Engineer: How does an antibody grip a site that sets a partly hydrophobic helix beside strands crowded with charges of both signs? The target is a BON domain-containing protein from Actinomycetes, and the binder is an Fv.

Target: MPEATYQVRVSGVIPDELLAELHDLTVSVEPPETVLHGSLPDQSAVVGLISRIHGLGLRLIEVRRLPAPEGPGGF

Starting design: VH: QVQLVQSGAEVKKPGSSVKVSCKASGGTDGFYIVSWVRQAPGQGLEYLGEVLEVSGTANYNKKFKGRVTITADKSTSTAYMELSSLRSEDTAVYYCARELLFYDEGGESPGYWGQGTMVTVSS VL: DVVMTQSPLSLPVTLGQPASISCRSSQSVTGSGGKHYLNWFQQRPGQSPRRLIYKASTRASGVPDRFSGSGSGTDFTLKISRVEAEDVGVYYCMQGLETPPTFGQGTKLEIK

Predicted starting complex, target first:
Amino acid sequence: MPEATYQVRVSGVIPDELLAELHDLTVSVEPPETVLHGSLPDQSAVVGLISRIHGLGLRLIEVRRLPAPEGPGGF
Amino acid sequence: QVQLVQSGAEVKKPGSSVKVSCKASGGTDGFYIVSWVRQAPGQGLEYLGEVLEVSGTANYNKKFKGRVTITADKSTSTAYMELSSLRSEDTAVYYCARELLFYDEGGESPGYWGQGTMVTVSS
Amino acid sequence: DVVMTQSPLSLPVTLGQPASISCRSSQSVTGSGGKHYLNWFQQRPGQSPRRLIYKASTRASGVPDRFSGSGSGTDFTLKISRVEAEDVGVYYCMQGLETPPTFGQGTKLEIK
């Protein structure tokens, strides 16, 4: 599974300990949700992330794989 | 095309435990959540908790935390719900529901329900 | 917990006539990006629930187009444009934004 961009929606607040491990992801806190956005290298990384979130007692609302960005164009 | 088949009806005494299984046939590609919901006779629906199949990690409704254990066996596509310290008010039909966590953009997030398992708690 | 209140609780309807069910939440179930985490389920007599509507207005696969959902924030509506005999059952709304997910008390639809 190649590197791709993901969006993960979570009900609740992600602890600082896990946030420190998410340095490659953009974190948006919009209570009662937290939204994680960014690139993950493979399926094992996706499984690891969502498993840690869920194992902390946070509810996974949605996991999306986002389309690859288009190349330069539309100028 | 996905079917969820639950284990058969059970009659239990107060203070005992019950374990209900929920086996999925089909739909092995992707990330699934299995939720457990109960319905007492003539009553509405009540959420117990959910398990992330790929990891086996579970979350619980606080109302049932301490009495409910929800697990999954990814290799058999089977989820389990165990309720302990049973009381008469636990008499209900217990349902599993399986949902695909939305993995690709634009796709539908289908949800499937098992046929229900009647659990009767009586002396 | 978010309380979901349905109205009416009993809904006798003449075949071919429209039906409307209201669901009100004790707090907003509209999340970031304007997503409405509101579901409608149908439970026919003796059967498991099935999802009719998710995200407030999107019909699940295989659900006839006579079913429609609308609403935002705290107020949601399920409509059946022309009730058929197979529509008999109990209808539940459910919010999926706050933990735990919670259901309305149900609306029993009957043919009179």

Analyst: Every structure and binding effect here is computed, not measured. Numbering runs sequentially along each chain. Binder residues carry VH or VL, and the rest belong to the target. Each design is compared with the reference, the best so far.

Engineer: VL T99, in CDR-L3, only grazes S11 and R59. Is VL T99N better, worse or the same for binding?

Analyst: Better, by prediction, and it becomes the reference. The asparagine hydrogen-bonds to the G57 backbone and rests against R59. Its amide probably reaches a partner that threonine cannot.

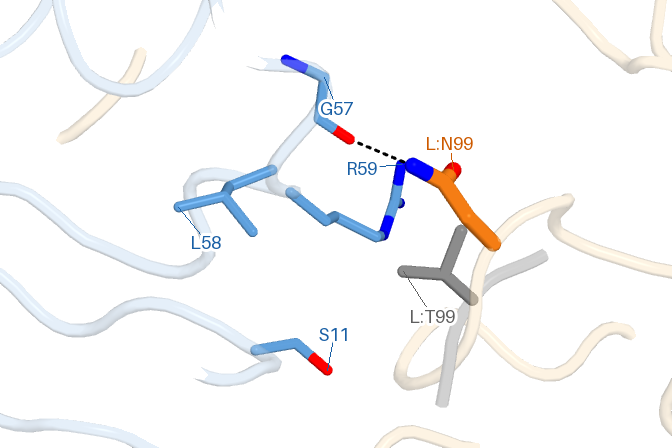
VL T99N near S11, G57 and R59, with the old side chain gray, the new one orange and target residues blue. Throughout, dashed lines are the polar contacts of just the one model drawn; the text goes by what most predictions agree on, which may be fewer bonds.

Engineer: VH F102, in CDR-H3, shares a backbone hydrogen bond with V63. What's VH F102L likely to do to binding?

Analyst: Likely enhance it, so the mutation is kept. Leucine nestles against Y6 and V63, where it may fit more easily than a rigid ring.

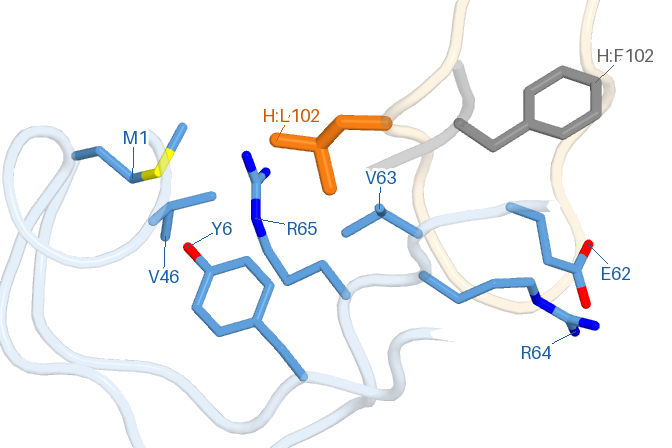
VH F102L beside Y6, V63 and R64.

Engineer: VH D104, in the same loop, forms a salt bridge with R65. What happens to affinity with VH D104E?

Analyst: Predicted affinity holds steady, and the reference stays. Glutamate keeps the bridge and lies along R65, suggesting that either length of acid serves.

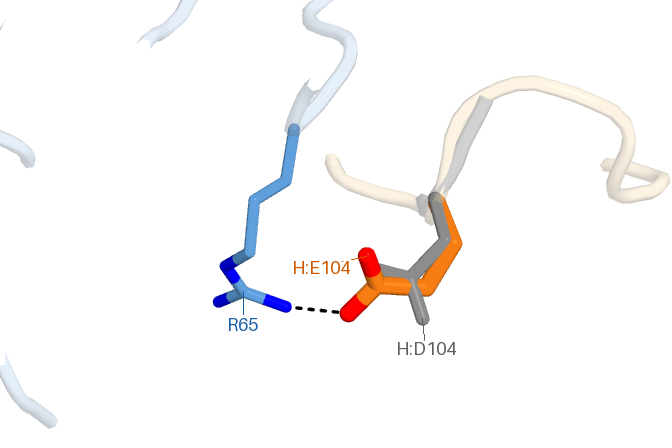
VH D104E beside R65.

Engineer: VH S55, in CDR-H2, sits against S51 on the helix. Does VH S55T disrupt association?

Analyst: Yes, association is predicted to weaken. Threonine still meets S51, so the local contacts give no clear cause. Its branch may be awkward so near the helix.

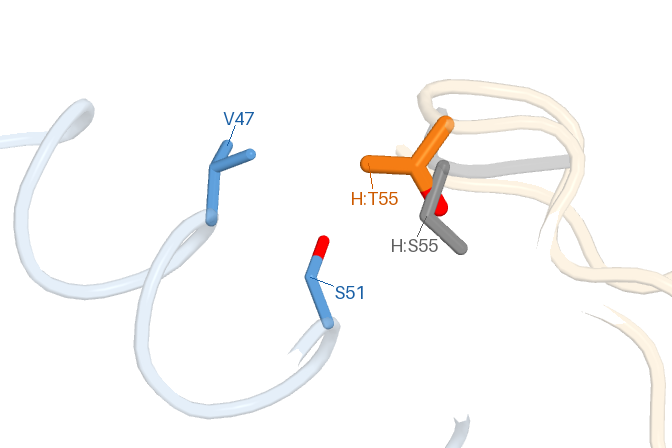
VH S55T near V47 and S51.

Engineer: VL K35, in CDR-L1, touches R9, and its positive charge lies near both R9 and R64. After VL K35H, how well does the antibody bind?

Analyst: About as well as before, by prediction. Histidine keeps the R9 contact and adds a hydrogen bond to it. Easing the charge repulsion apparently buys little, and lysine stays.

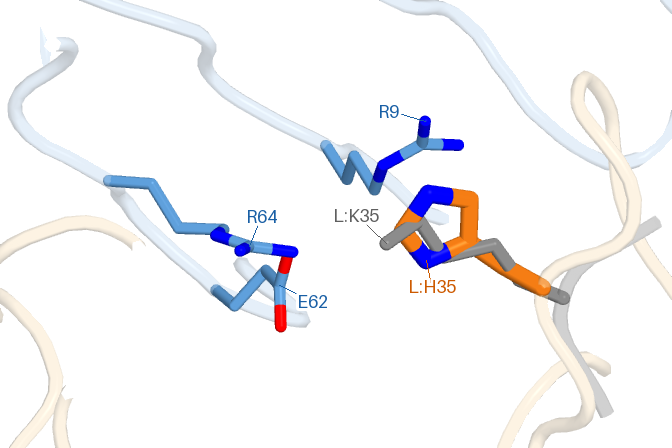
VL K35H near R9, E62 and R64.

Engineer: VH L52, in CDR-H2, lies against I50 and H54 on the helix. Is VH L52R beneficial, detrimental or neutral?

Analyst: Strongly detrimental in the prediction. The complex cannot be placed reliably, so the new contacts are unknown. A long, charged side chain probably suits this hydrophobic patch poorly.

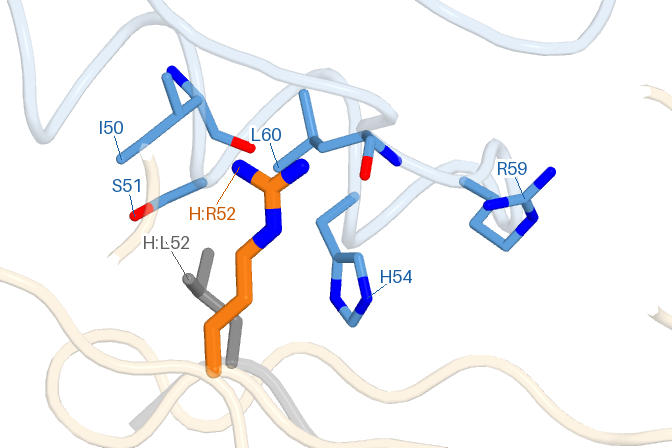
VH L52R laid onto the earlier design's pose, near I50, H54 and L60.

Engineer: VL L97, in CDR-L3, touches P32, while its backbone hydrogen-bonds to S11 and R59. Is VL L97S better, worse or the same?

Analyst: Far worse, as modelled. Serine keeps the S11 bond but loses the P32 contact and the R59 bond. Leucine's fit against the proline ring may hold the loop in place.

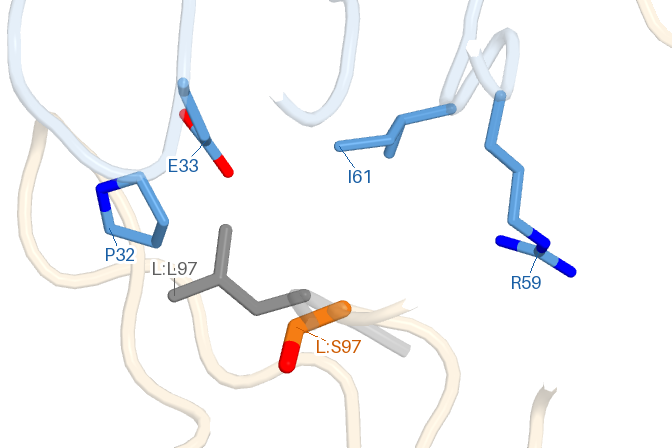
VL L97S near P32, E33 and R59.

Engineer: VL Y37, in CDR-L1, hydrogen-bonds to E33 and leans on E33 and I61. What's VL Y37A likely to do to binding?

Analyst: It is expected to diminish it. Alanine makes no lasting contact with the target, presumably because it is too short to span the gap.

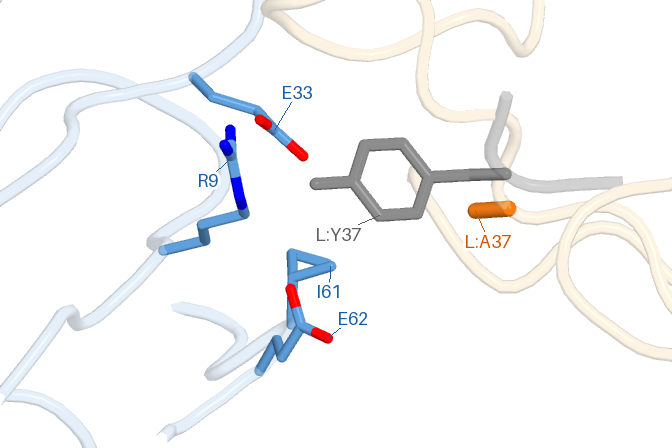
VL Y37A near E33 and I61.

Engineer: What happens to affinity when VL Y37E instead puts an acid in place of that tyrosine against E33 and I61?

Analyst: Computed affinity holds steady, and tyrosine stays. Glutamate touches I61 and R9 and forms a salt bridge with R9. Reaching I61 while engaging a polar partner seems to matter more than having a ring.

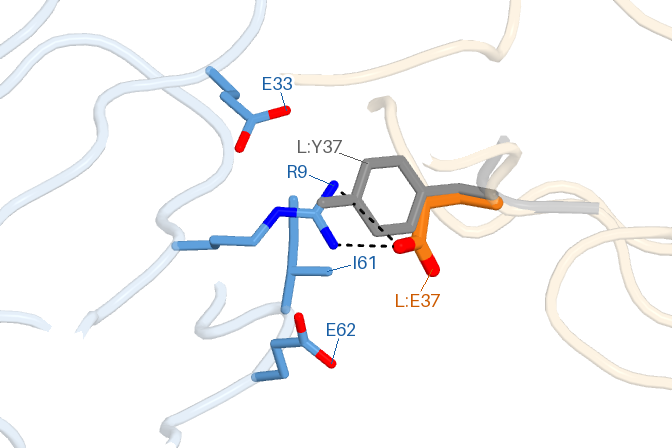
VL Y37E near R9, E33 and I61.

Engineer: VL S32, also in CDR-L1, touches E30, and its backbone hydrogen-bonds to R9 and E33. Does VL S32D disrupt association?

Analyst: No, modelled association is essentially unaffected, and serine stays. Both backbone bonds survive. Aspartate meets V35 but brings its charge near E30, and these effects may cancel.

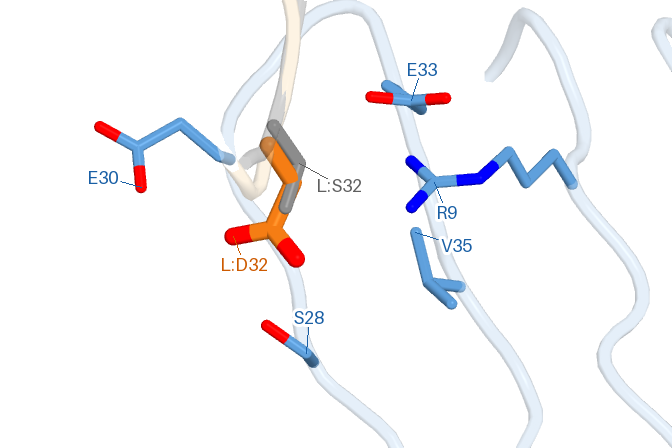
VL S32D among R9, E30, E33 and V35.

Engineer: Back at VH S55, against S51, how well does the antibody bind after VH S55A?

Analyst: It is predicted to bind about as well, so the reference stands. Alanine still touches S51. Given threonine's result, small size seems more important than the hydroxyl.

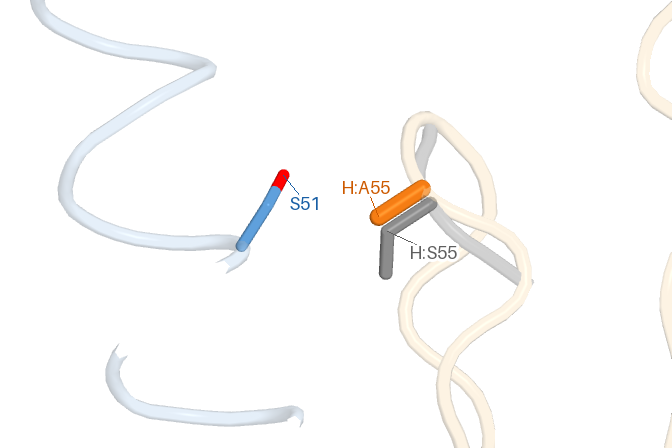
VH S55A beside S51.

Engineer: VH F31, in CDR-H1, spreads over Q43, V46, V47 and I50 on the helix. Which label fits VH F31I: beneficial, detrimental or neutral?

Analyst: Beneficial, by prediction, and it joins the reference. Isoleucine keeps only the I50 contact, so the contacts do not explain the gain. Perhaps a smaller hydrophobic group lets the helix settle more comfortably.

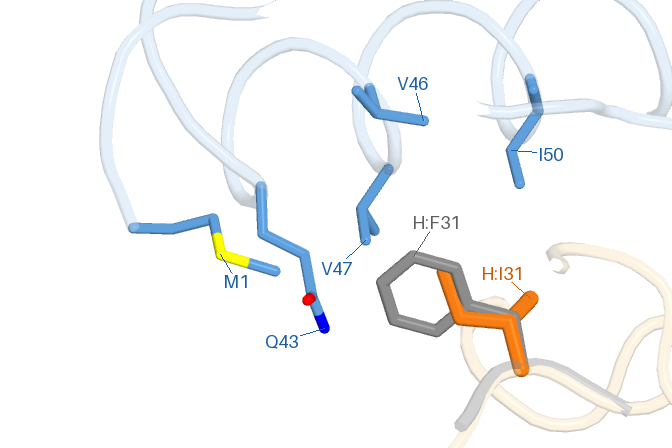
VH F31I near Q43, V46, V47 and I50.

Engineer: VH L52D puts an acid where leucine meets I50 and H54. Is that better, worse or the same?

Analyst: Much worse, as computed. Aspartate touches I50 but leaves H54, and VH E50 and VH N59 lose their hydrogen bonds to that histidine. With arginine also faring badly, the position appears to need a nonpolar side chain.

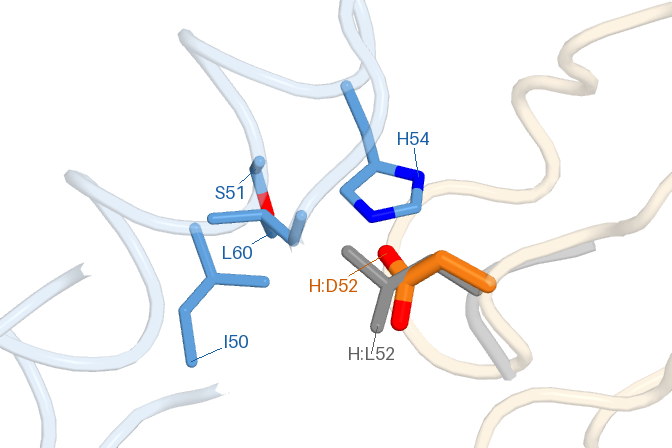
VH L52D near I50, H54 and L60.

Engineer: VL K35 still lies against the like-charged R9. What's VL K35I likely to do to binding?

Analyst: Likely nothing, the prediction says, and lysine stays. Isoleucine also rests on R9. Lysine, histidine and isoleucine all supply that contact, so charge seems unimportant here.

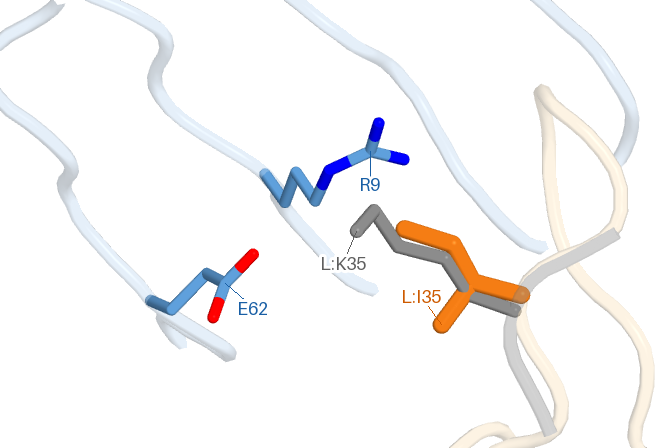
VL K35I near R9 and E62.

Engineer: VH G107, in CDR-H3, scarcely reaches R64. What happens to affinity with VH G107D?

Analyst: Predicted affinity is about level, so glycine remains. Aspartate also just brushes R64, probably too far out to form a salt bridge.

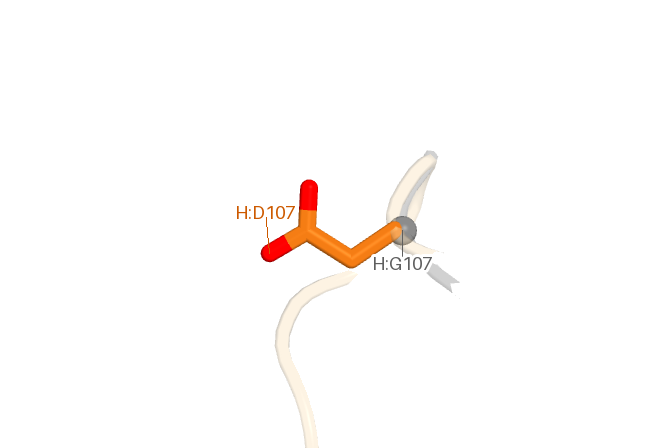
VH G107D, with no target residue close enough to be drawn.

Engineer: VH D104W replaces the aspartate that pairs with R65. Does it disrupt association?

Analyst: Yes, modelled association suffers. Tryptophan hardly meets R65, and neighboring VH Y103 loses its hydrogen bond to E62. Since glutamate is tolerated, the missing salt bridge is a likely cause, though bulk may contribute.

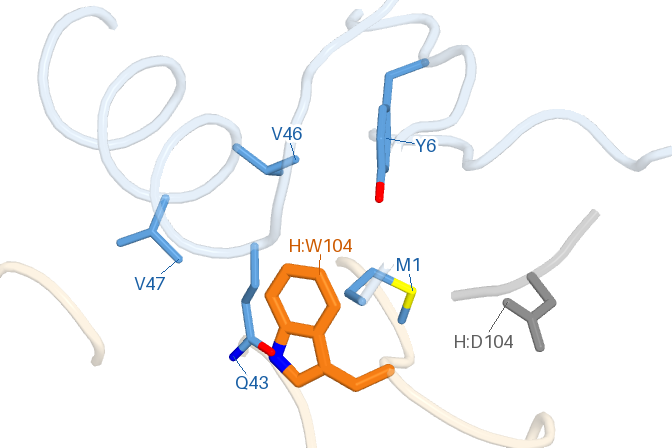
VH D104W with the old binder laid onto the new pose, showing Y6, Q43, V46 and V47.

Engineer: VH T57, in CDR-H2, touches H54 and G55 and hydrogen-bonds to H54 through both backbone and side chain. After VH T57V, how well does the antibody bind?

Analyst: Less well, by prediction. Valine keeps the backbone bond and contact with H54, but the side-chain bond and G55 contact go, as does the bond from VH E50 to H54. The shapes are similar, which points to the hydroxyl.

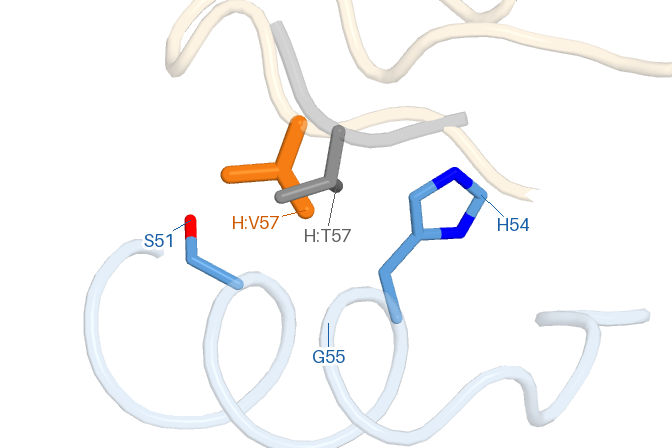
VH T57V beside H54 and G55.

Engineer: VH V54, in the same loop, rests on V47. Is VH V54W beneficial, detrimental or neutral?

Analyst: Detrimental, as modelled. Tryptophan still meets V47, but VH I31 parts from I50, VH S55 leaves S51, and VH T57 loses its packing against H54. The large ring probably shifts its neighbors along the helix.

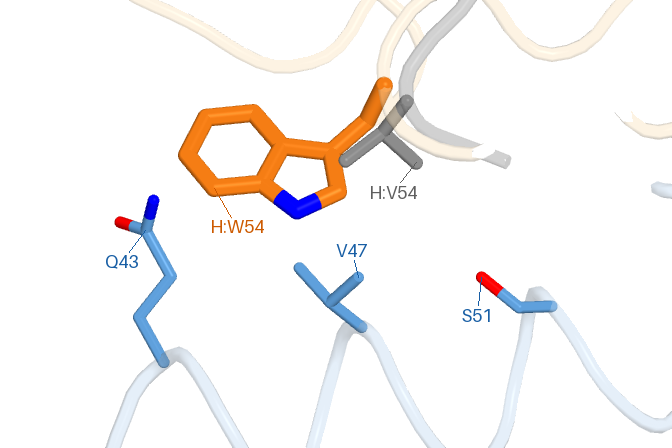
VH V54W near Q43, V47 and S51.

Engineer: Which design comes out best overall?

Analyst: The one carrying VL T99N, VH F102L and VH F31I. It is predicted to bind far better than the start, with a confidently modelled interface.

Final design: VH: QVQLVQSGAEVKKPGSSVKVSCKASGGTDGIYIVSWVRQAPGQGLEYLGEVLEVSGTANYNKKFKGRVTITADKSTSTAYMELSSLRSEDTAVYYCARELLLYDEGGESPGYWGQGTMVTVSS VL: DVVMTQSPLSLPVTLGQPASISCRSSQSVTGSGGKHYLNWFQQRPGQSPRRLIYKASTRASGVPDRFSGSGSGTDFTLKISRVEAEDVGVYYCMQGLENPPTFGQGTKLEIK

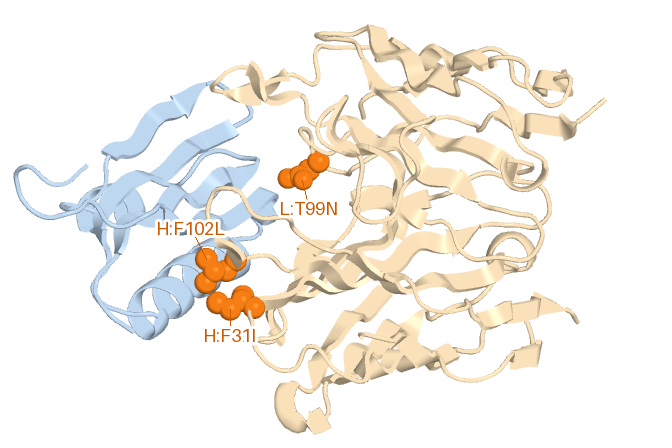
The whole final complex, with the target pale blue, the binder pale orange and the side chains of VL T99N, VH F102L and VH F31I as orange spheres.

Engineer: So what does this target want from a binder?

Analyst: Along the helix, the predictions favor moderate aliphatic side chains: VH I31 and VH L52 on I50, and VH V54 on V47. They also favor serine or alanine at VH 55, and the hydroxyl of VH T57, which joins VH E50 and VH N59 in hydrogen-bonding to H54.

On the strands, CDR-H3 pairs its backbone with V63 and R65, with leucine favored at VH 102 and an acid at VH 104. The predictions also favor VL L97 against P32, the VL N99 amide beside R59, and tyrosine or glutamate at VL 37 to reach I61 and a polar partner. VL 32, VL 35 and VH 107 tolerate the mutations tried without gaining from them.

They argue against charge at VH 52, tryptophan at VH 54 or VH 104, branching at VH 55, losing the hydroxyl at VH 57, and cutting VL 37 or VL 97 down to a small residue.